User: The target is an ACT domain-containing protein from an Acidobacteriota bacterium: MGRTVELTVQIENKPGTLASLSEAIGKAKVNILAFVADEVKGQSKVRLVTDNPAKAKKAIQGLNLQVSEEEVVAVTLKNKPGTLANAARKLGKAGININHGYCGAEEGSKKQLIVFSVSELKQAAKALK

The starting design is a 69-residue minibinder: SKASVELMREAQGYLSDAVDAGKITKEQADEVMDSFYDILDADPNPAKNADELRRAFYALAGEAIRRNQ

Where do they meet?

Advisor: The binder's first helix lies across the target's strand residues Arg3, Thr4, Val5, Glu69 and Glu71, its loop residues Asp51 and Asn52, and the helix from Pro53 to Lys57. The binder's second helix reaches target Arg3 and Lys122. All structures and binding effects here are a model's predictions, not measurements. Each trial mutates the parent, meaning the best design so far.

User: Would you keep the Val5Thr, Gly13Ser variant or drop it?

Advisor: Drop it; predicted binding suffers. In the parent, binder Val5 rests against target Val5 and Glu69, while Gly13 grazes target Asn52 and Ala54. The variant cannot be placed reliably, so its contacts are unknown, and either mutation could be responsible.

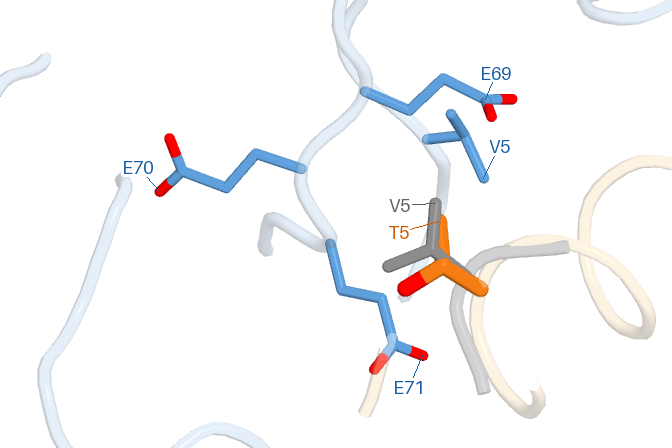
Val5Thr beside target Val5 and Glu69 to Glu71, with the old side chain gray, the new one orange and target residues blue. Only one of the repeated predictions is pictured each time, with dashes for its possible hydrogen bonds; the text follows the consensus of the predictions, so the two can differ.

User: Claim: the Ser16Arg, Tyr37Trp variant is a better binder than the parent. Agree or disagree?

Advisor: Agree, it is predicted to bind better and becomes the parent. Arg16 gives up serine's hydrogen bond to the target's Asp51 backbone but lies against Asp51 and Asn52. On the second helix, the larger Trp37 ring covers target Gly2 as well as Arg3. Binder Ser4 and Gln12 gain hydrogen bonds to target Glu71 and the Val5 backbone, respectively. Broader coverage may help, though the mutations share the credit.

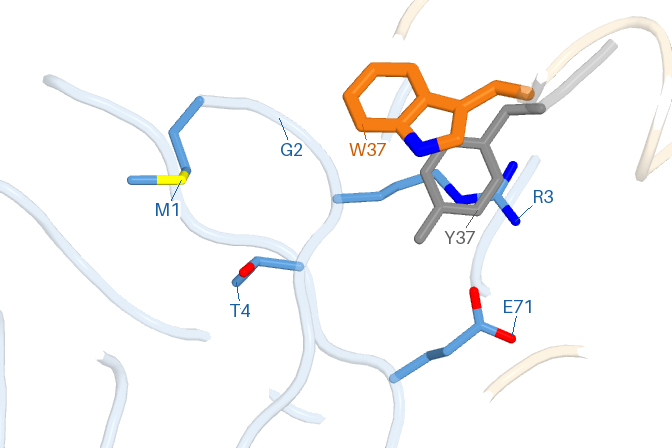
Tyr37Trp near target Gly2, Arg3, Thr4 and Glu71.

User: What do Ser4Glu and Val5Thr together do to binding?

Advisor: They weaken predicted binding greatly, so the parent stays. Its Ser4 hydrogen-bonds to target Glu71, and its Val5 touches target Val5, Glu69 and Glu71. No dependable pose emerges for the variant. Plausibly, glutamate repels Glu71 while threonine's hydroxyl disturbs a nonpolar contact.

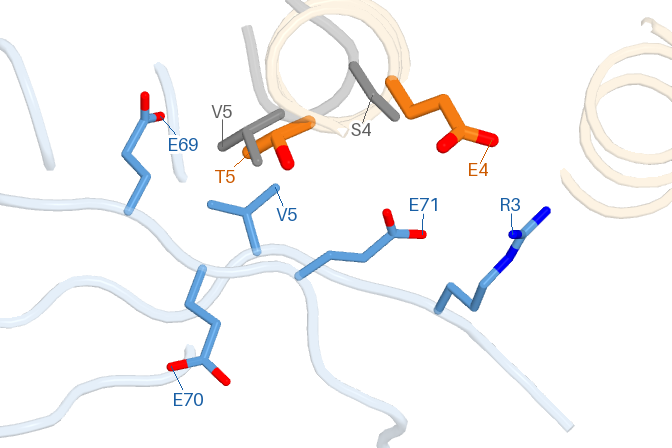
Ser4Glu and Val5Thr near target Arg3, Val5, Glu69 and Glu71.

User: Does Val5Thr with Asp30Lys do anything to binding at all?

Advisor: Yes, it sharply weakens predicted binding and is discarded. Again the placement is uncertain. Asp30, on the second helix, has no lasting contact with the target, so suspicion falls on Val5Thr, common to all three losing variants. Threonine has valine's shape but is more polar, which may suit target Val5 poorly. It has not been tested alone, however.

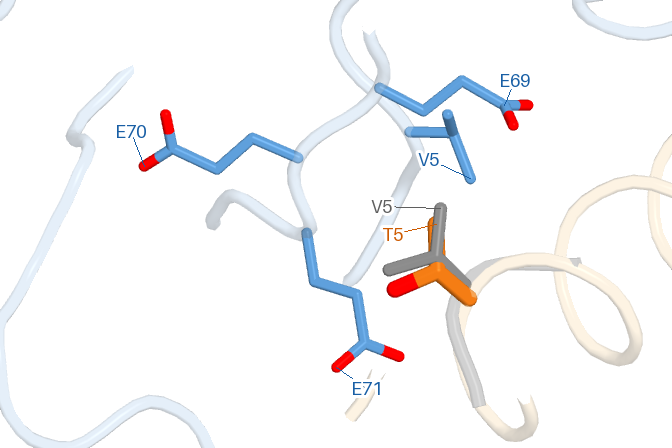
Val5Thr facing target Val5, Glu69, Glu70 and Glu71.

User: Would you keep Gly13Ser on its own or drop it?

Advisor: Either way; predicted binding hardly shifts, and the parent keeps glycine. Where Gly13 only brushes the target, serine touches Ala54 and hydrogen-bonds to its backbone and to Asn52. Those attractive contacts bring no clear gain here.

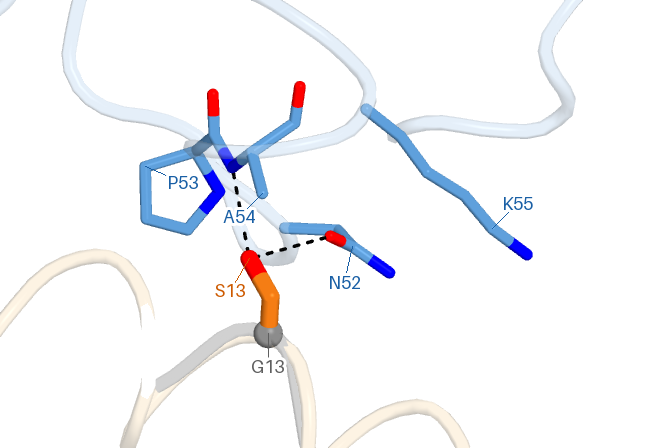
Gly13Ser beside target Asn52, Pro53, Ala54 and Lys55.

User: Claim: the Gln12Glu, Trp37Asp variant binds better than the parent. Agree or disagree?

Advisor: Disagree; it is expected to bind worse and is dropped. Gln12 sits against target Thr4 and Pro53, hydrogen-bonding to Thr4 and the Val5 backbone, while Trp37 covers target Gly2 and Arg3. The variant has no trustworthy pose. Burying a charge at position 12 or losing the ring at 37 could each be costly.

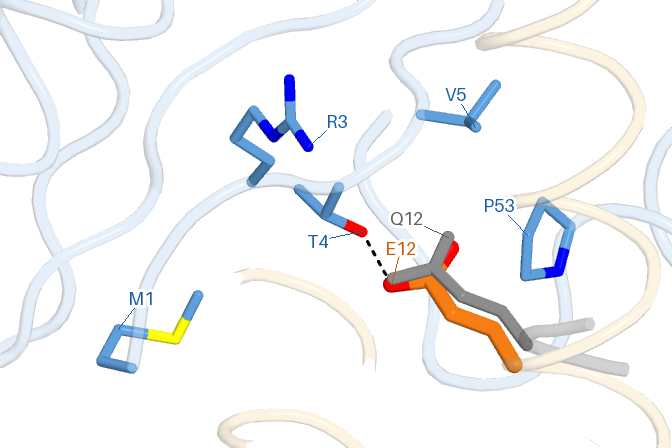
Gln12Glu near target Arg3, Thr4, Val5 and Pro53.

User: What does Gln12Ile do to binding?

Advisor: It strengthens predicted binding and is carried forward. Isoleucine loses glutamine's hydrogen bonds but stays in contact with target Thr4 and Pro53. Threonine's methyl group and proline's ring offer a nonpolar surface, so a snug hydrophobic fit seems to be worth more than those bonds.

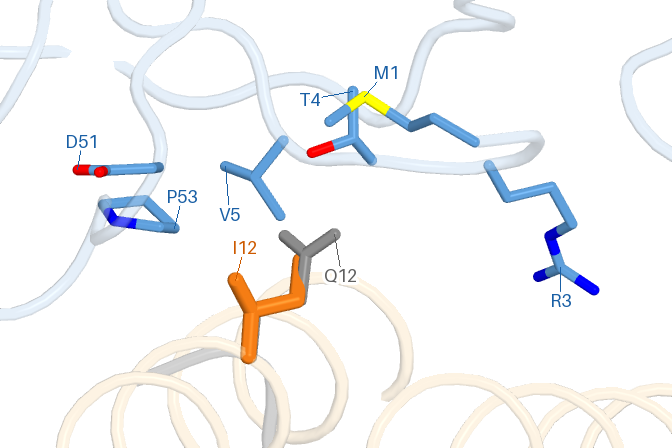
Gln12Ile near target Thr4, Val5, Asp51 and Pro53.

User: On this parent, does Gly13Ser do anything to binding at all?

Advisor: Yes, it strengthens predicted binding, and Ser13 joins the parent. Glycine's faint touch on target Asn52 gives way to the same hydrogen bonds as before, with Asn52 and the Ala54 backbone. The contacts don't explain why they pay off now, though neighboring Ile12 is the only difference between the two parents.

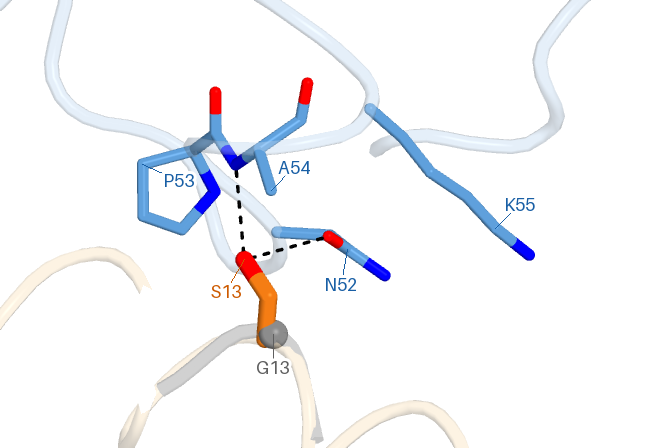
Gly13Ser next to target Asn52 and Ala54.

User: Would you keep the Ser13Tyr, Arg16Lys variant or drop it?

Advisor: Drop it; modelled binding suffers. Tyrosine leans on target Ala54 and Lys55 but loses serine's hydrogen bonds. Binder Asp17 also loses its hydrogen bond to target Asn52 and its salt bridge with Lys55. Lys16 adds a salt bridge with target Asp51, so the bulky ring is the likelier culprit, perhaps by crowding this polar patch.

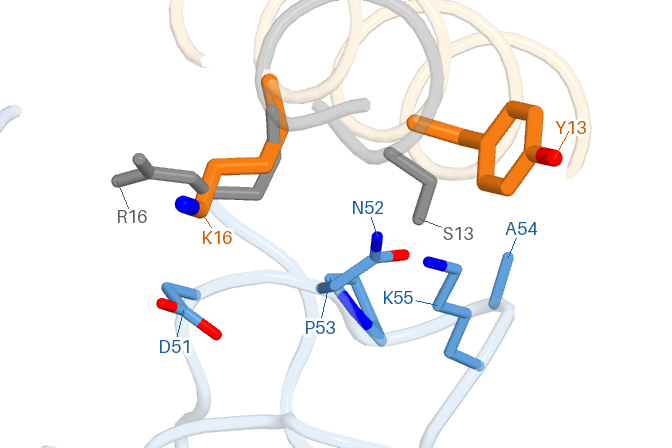
Ser13Tyr and Arg16Lys along target Asp51 to Lys55.

User: Claim: the Ser4Gln variant binds better than the parent. Agree or disagree?

Advisor: Disagree; the prediction is about equal, so Ser4 stays. Glutamine preserves the hydrogen bond to target Glu71 and also rests against that residue, but the extra contact apparently adds little.

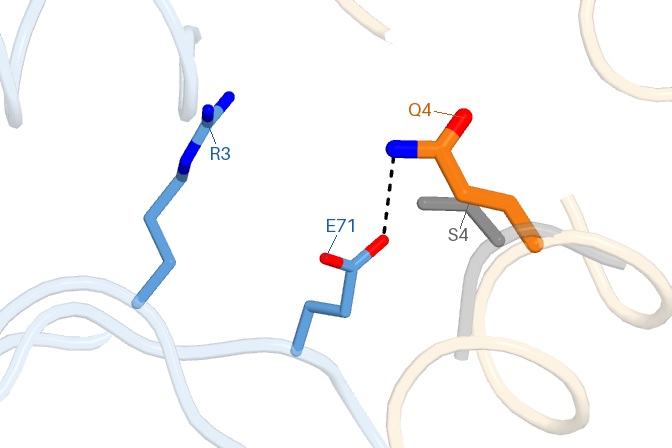
Ser4Gln near target Arg3 and Glu71.

User: What do Arg9Glu and Arg16His do to binding?

Advisor: They weaken predicted binding, and neither is kept. Arg9 forms a salt bridge with target Glu69 but sits near the positive Lys57. Glutamate reverses the dilemma, pairing with Lys57 while facing Glu69. His16 adds a hydrogen bond to target Asp51, and binder Ser4 loses its bond to Glu71. Either charge at position 9 meets a like charge, but the loss cannot be pinned on one mutation.

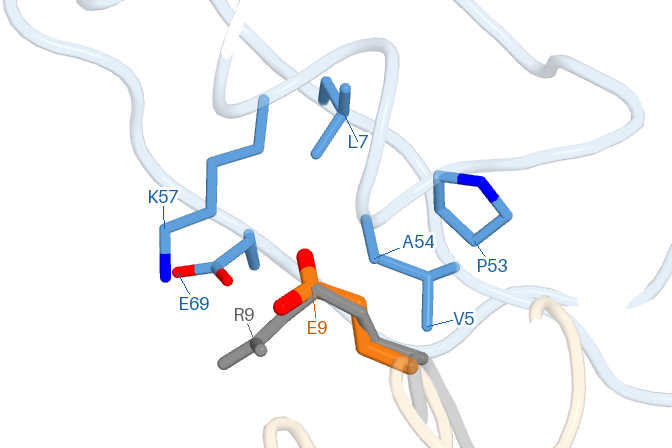
Arg9Glu near target Pro53, Ala54, Lys57 and Glu69.

User: Does Ile12Leu with Trp37Tyr do anything to binding at all?

Advisor: Yes, it weakens computed binding, so the parent stands. Leucine touches target Thr4 and Pro53 just as isoleucine does. Tyrosine gains a hydrogen bond to the target's Arg3 backbone but no longer reaches Gly2, and Ser4 loses its bond to Glu71. Different branching at 12 or a smaller ring at 37 could loosen the fit.

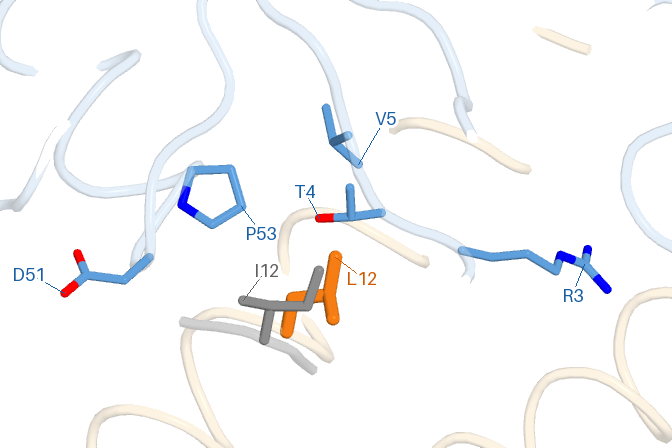
Ile12Leu near target Thr4, Val5 and Pro53.

User: Would you keep the Arg9Ala variant or drop it?

Advisor: Keep it; predicted binding improves, making it the parent. Alanine gives up the salt bridge with target Glu69, escapes the repulsion from Lys57 and nestles against target Val5 and Pro53. The gain comes despite binder Ser4 and Val5 losing touch with Glu71, and binder Glu6 nearing Glu69. A small neutral residue seems to suit this spot between opposite charges.

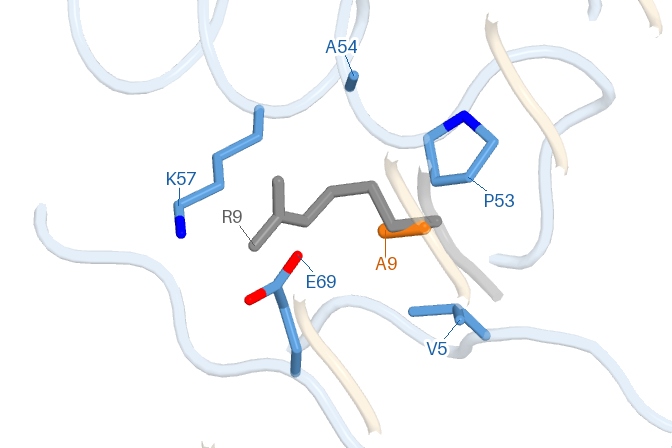
Arg9Ala near target Val5, Pro53, Lys57 and Glu69.

User: Claim: the Asp20Glu, Trp37Tyr variant binds better than the parent. Agree or disagree?

Advisor: Disagree; it is predicted to bind worse and is set aside. Neither acid at position 20 holds a contact with the target. Tyr37 stays against target Arg3 and again hydrogen-bonds to its backbone, while Arg16 gains a salt bridge with Asp51. These contacts don't explain the loss, but both variants restoring tyrosine fare worse, hinting that tryptophan fits better.

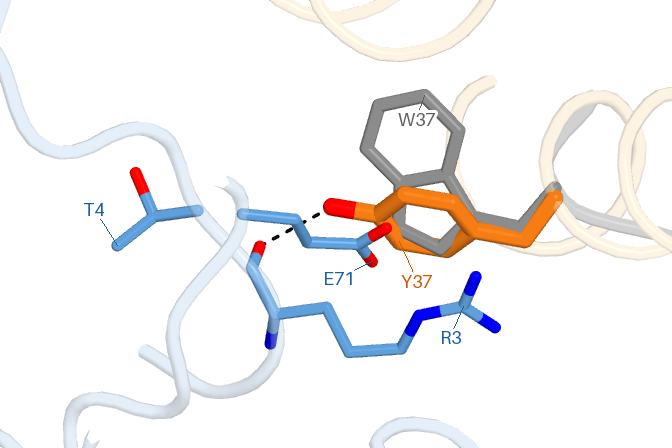
Trp37Tyr near target Arg3, Thr4 and Glu71.

User: What does Ser4Glu alone do to binding?

Advisor: It weakens predicted binding and is not kept. Ser4 has no persistent target contact in this parent, whereas glutamate brings a negative charge toward target Glu71. Since neutral glutamine was tolerated earlier, repulsion is a likelier cause than size.

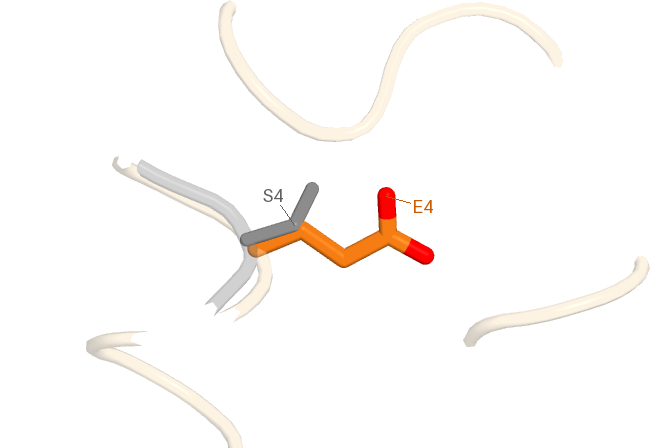
Ser4Glu, with no target residue close enough to be drawn.

User: Does Met8Ala with Arg16Lys do anything to binding at all?

Advisor: Yes, it strengthens predicted binding, and both mutations are kept. Met8 lies against target Arg3 and Glu71, whereas alanine only skims target Val5. Binder Trp37 now reaches Glu71 and hydrogen-bonds to the Arg3 backbone, perhaps using the space methionine vacates. Lys16 keeps arginine's contact with target Asp51 and adds a salt bridge. Neither mutation is isolated, so the credit is shared.

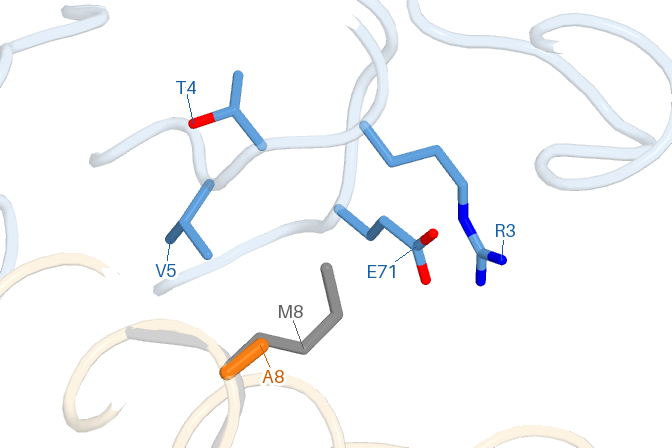
Met8Ala near target Arg3, Thr4, Val5 and Glu71.

User: Which design is best overall?

Advisor: That last variant, which has a confidently modelled interface and is predicted to bind far better than the start: SKASVELAAEAISYLKDAVDAGKITKEQADEVMDSFWDILDADPNPAKNADELRRAFYALAGEAIRRNQ

It carries Met8Ala, Arg9Ala, Gln12Ile, Gly13Ser, Ser16Lys and Tyr37Trp.

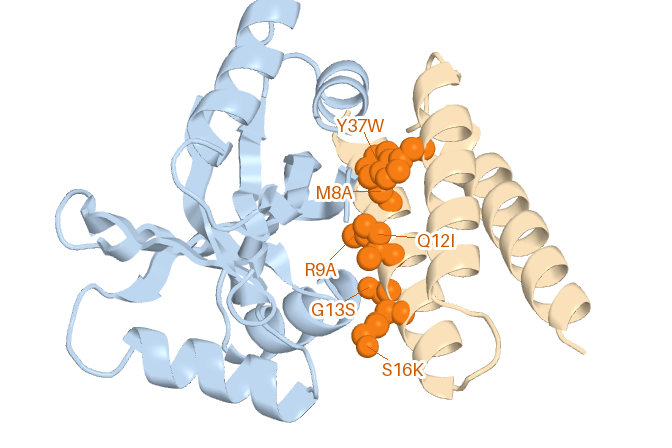
The final complex, with the target pale blue, the binder pale orange and side chains that differ from the start as orange spheres.

User: What does this target want from a binder?

Advisor: The predictions favor a compact nonpolar center, with binder Val5, Ala9 and Ile12 against target Thr4, Val5 and Pro53. Beside it they favor a polar edge: a small Ser13 bonding to target Asn52 and the Ala54 backbone, Lys16 pairing with Asp51, and Asp17 engaging Asn52 and Lys55. On the second helix, they favor a broad Trp37 over target Arg3, Thr4 and Glu71, possibly helped by a small residue at 8, with Asp41 pairing with Arg3.

They disfavor an acid at position 4 and prefer alanine to arginine at 9. Threonine at 5, glutamate at 9 or 12, leucine at 12, tyrosine at 13, histidine at 16, and aspartate or tyrosine at 37 also look best avoided, though that evidence comes from paired mutations. Throughout, an added hydrogen bond or salt bridge helps predicted binding only when the surrounding fit and charges seem to allow it.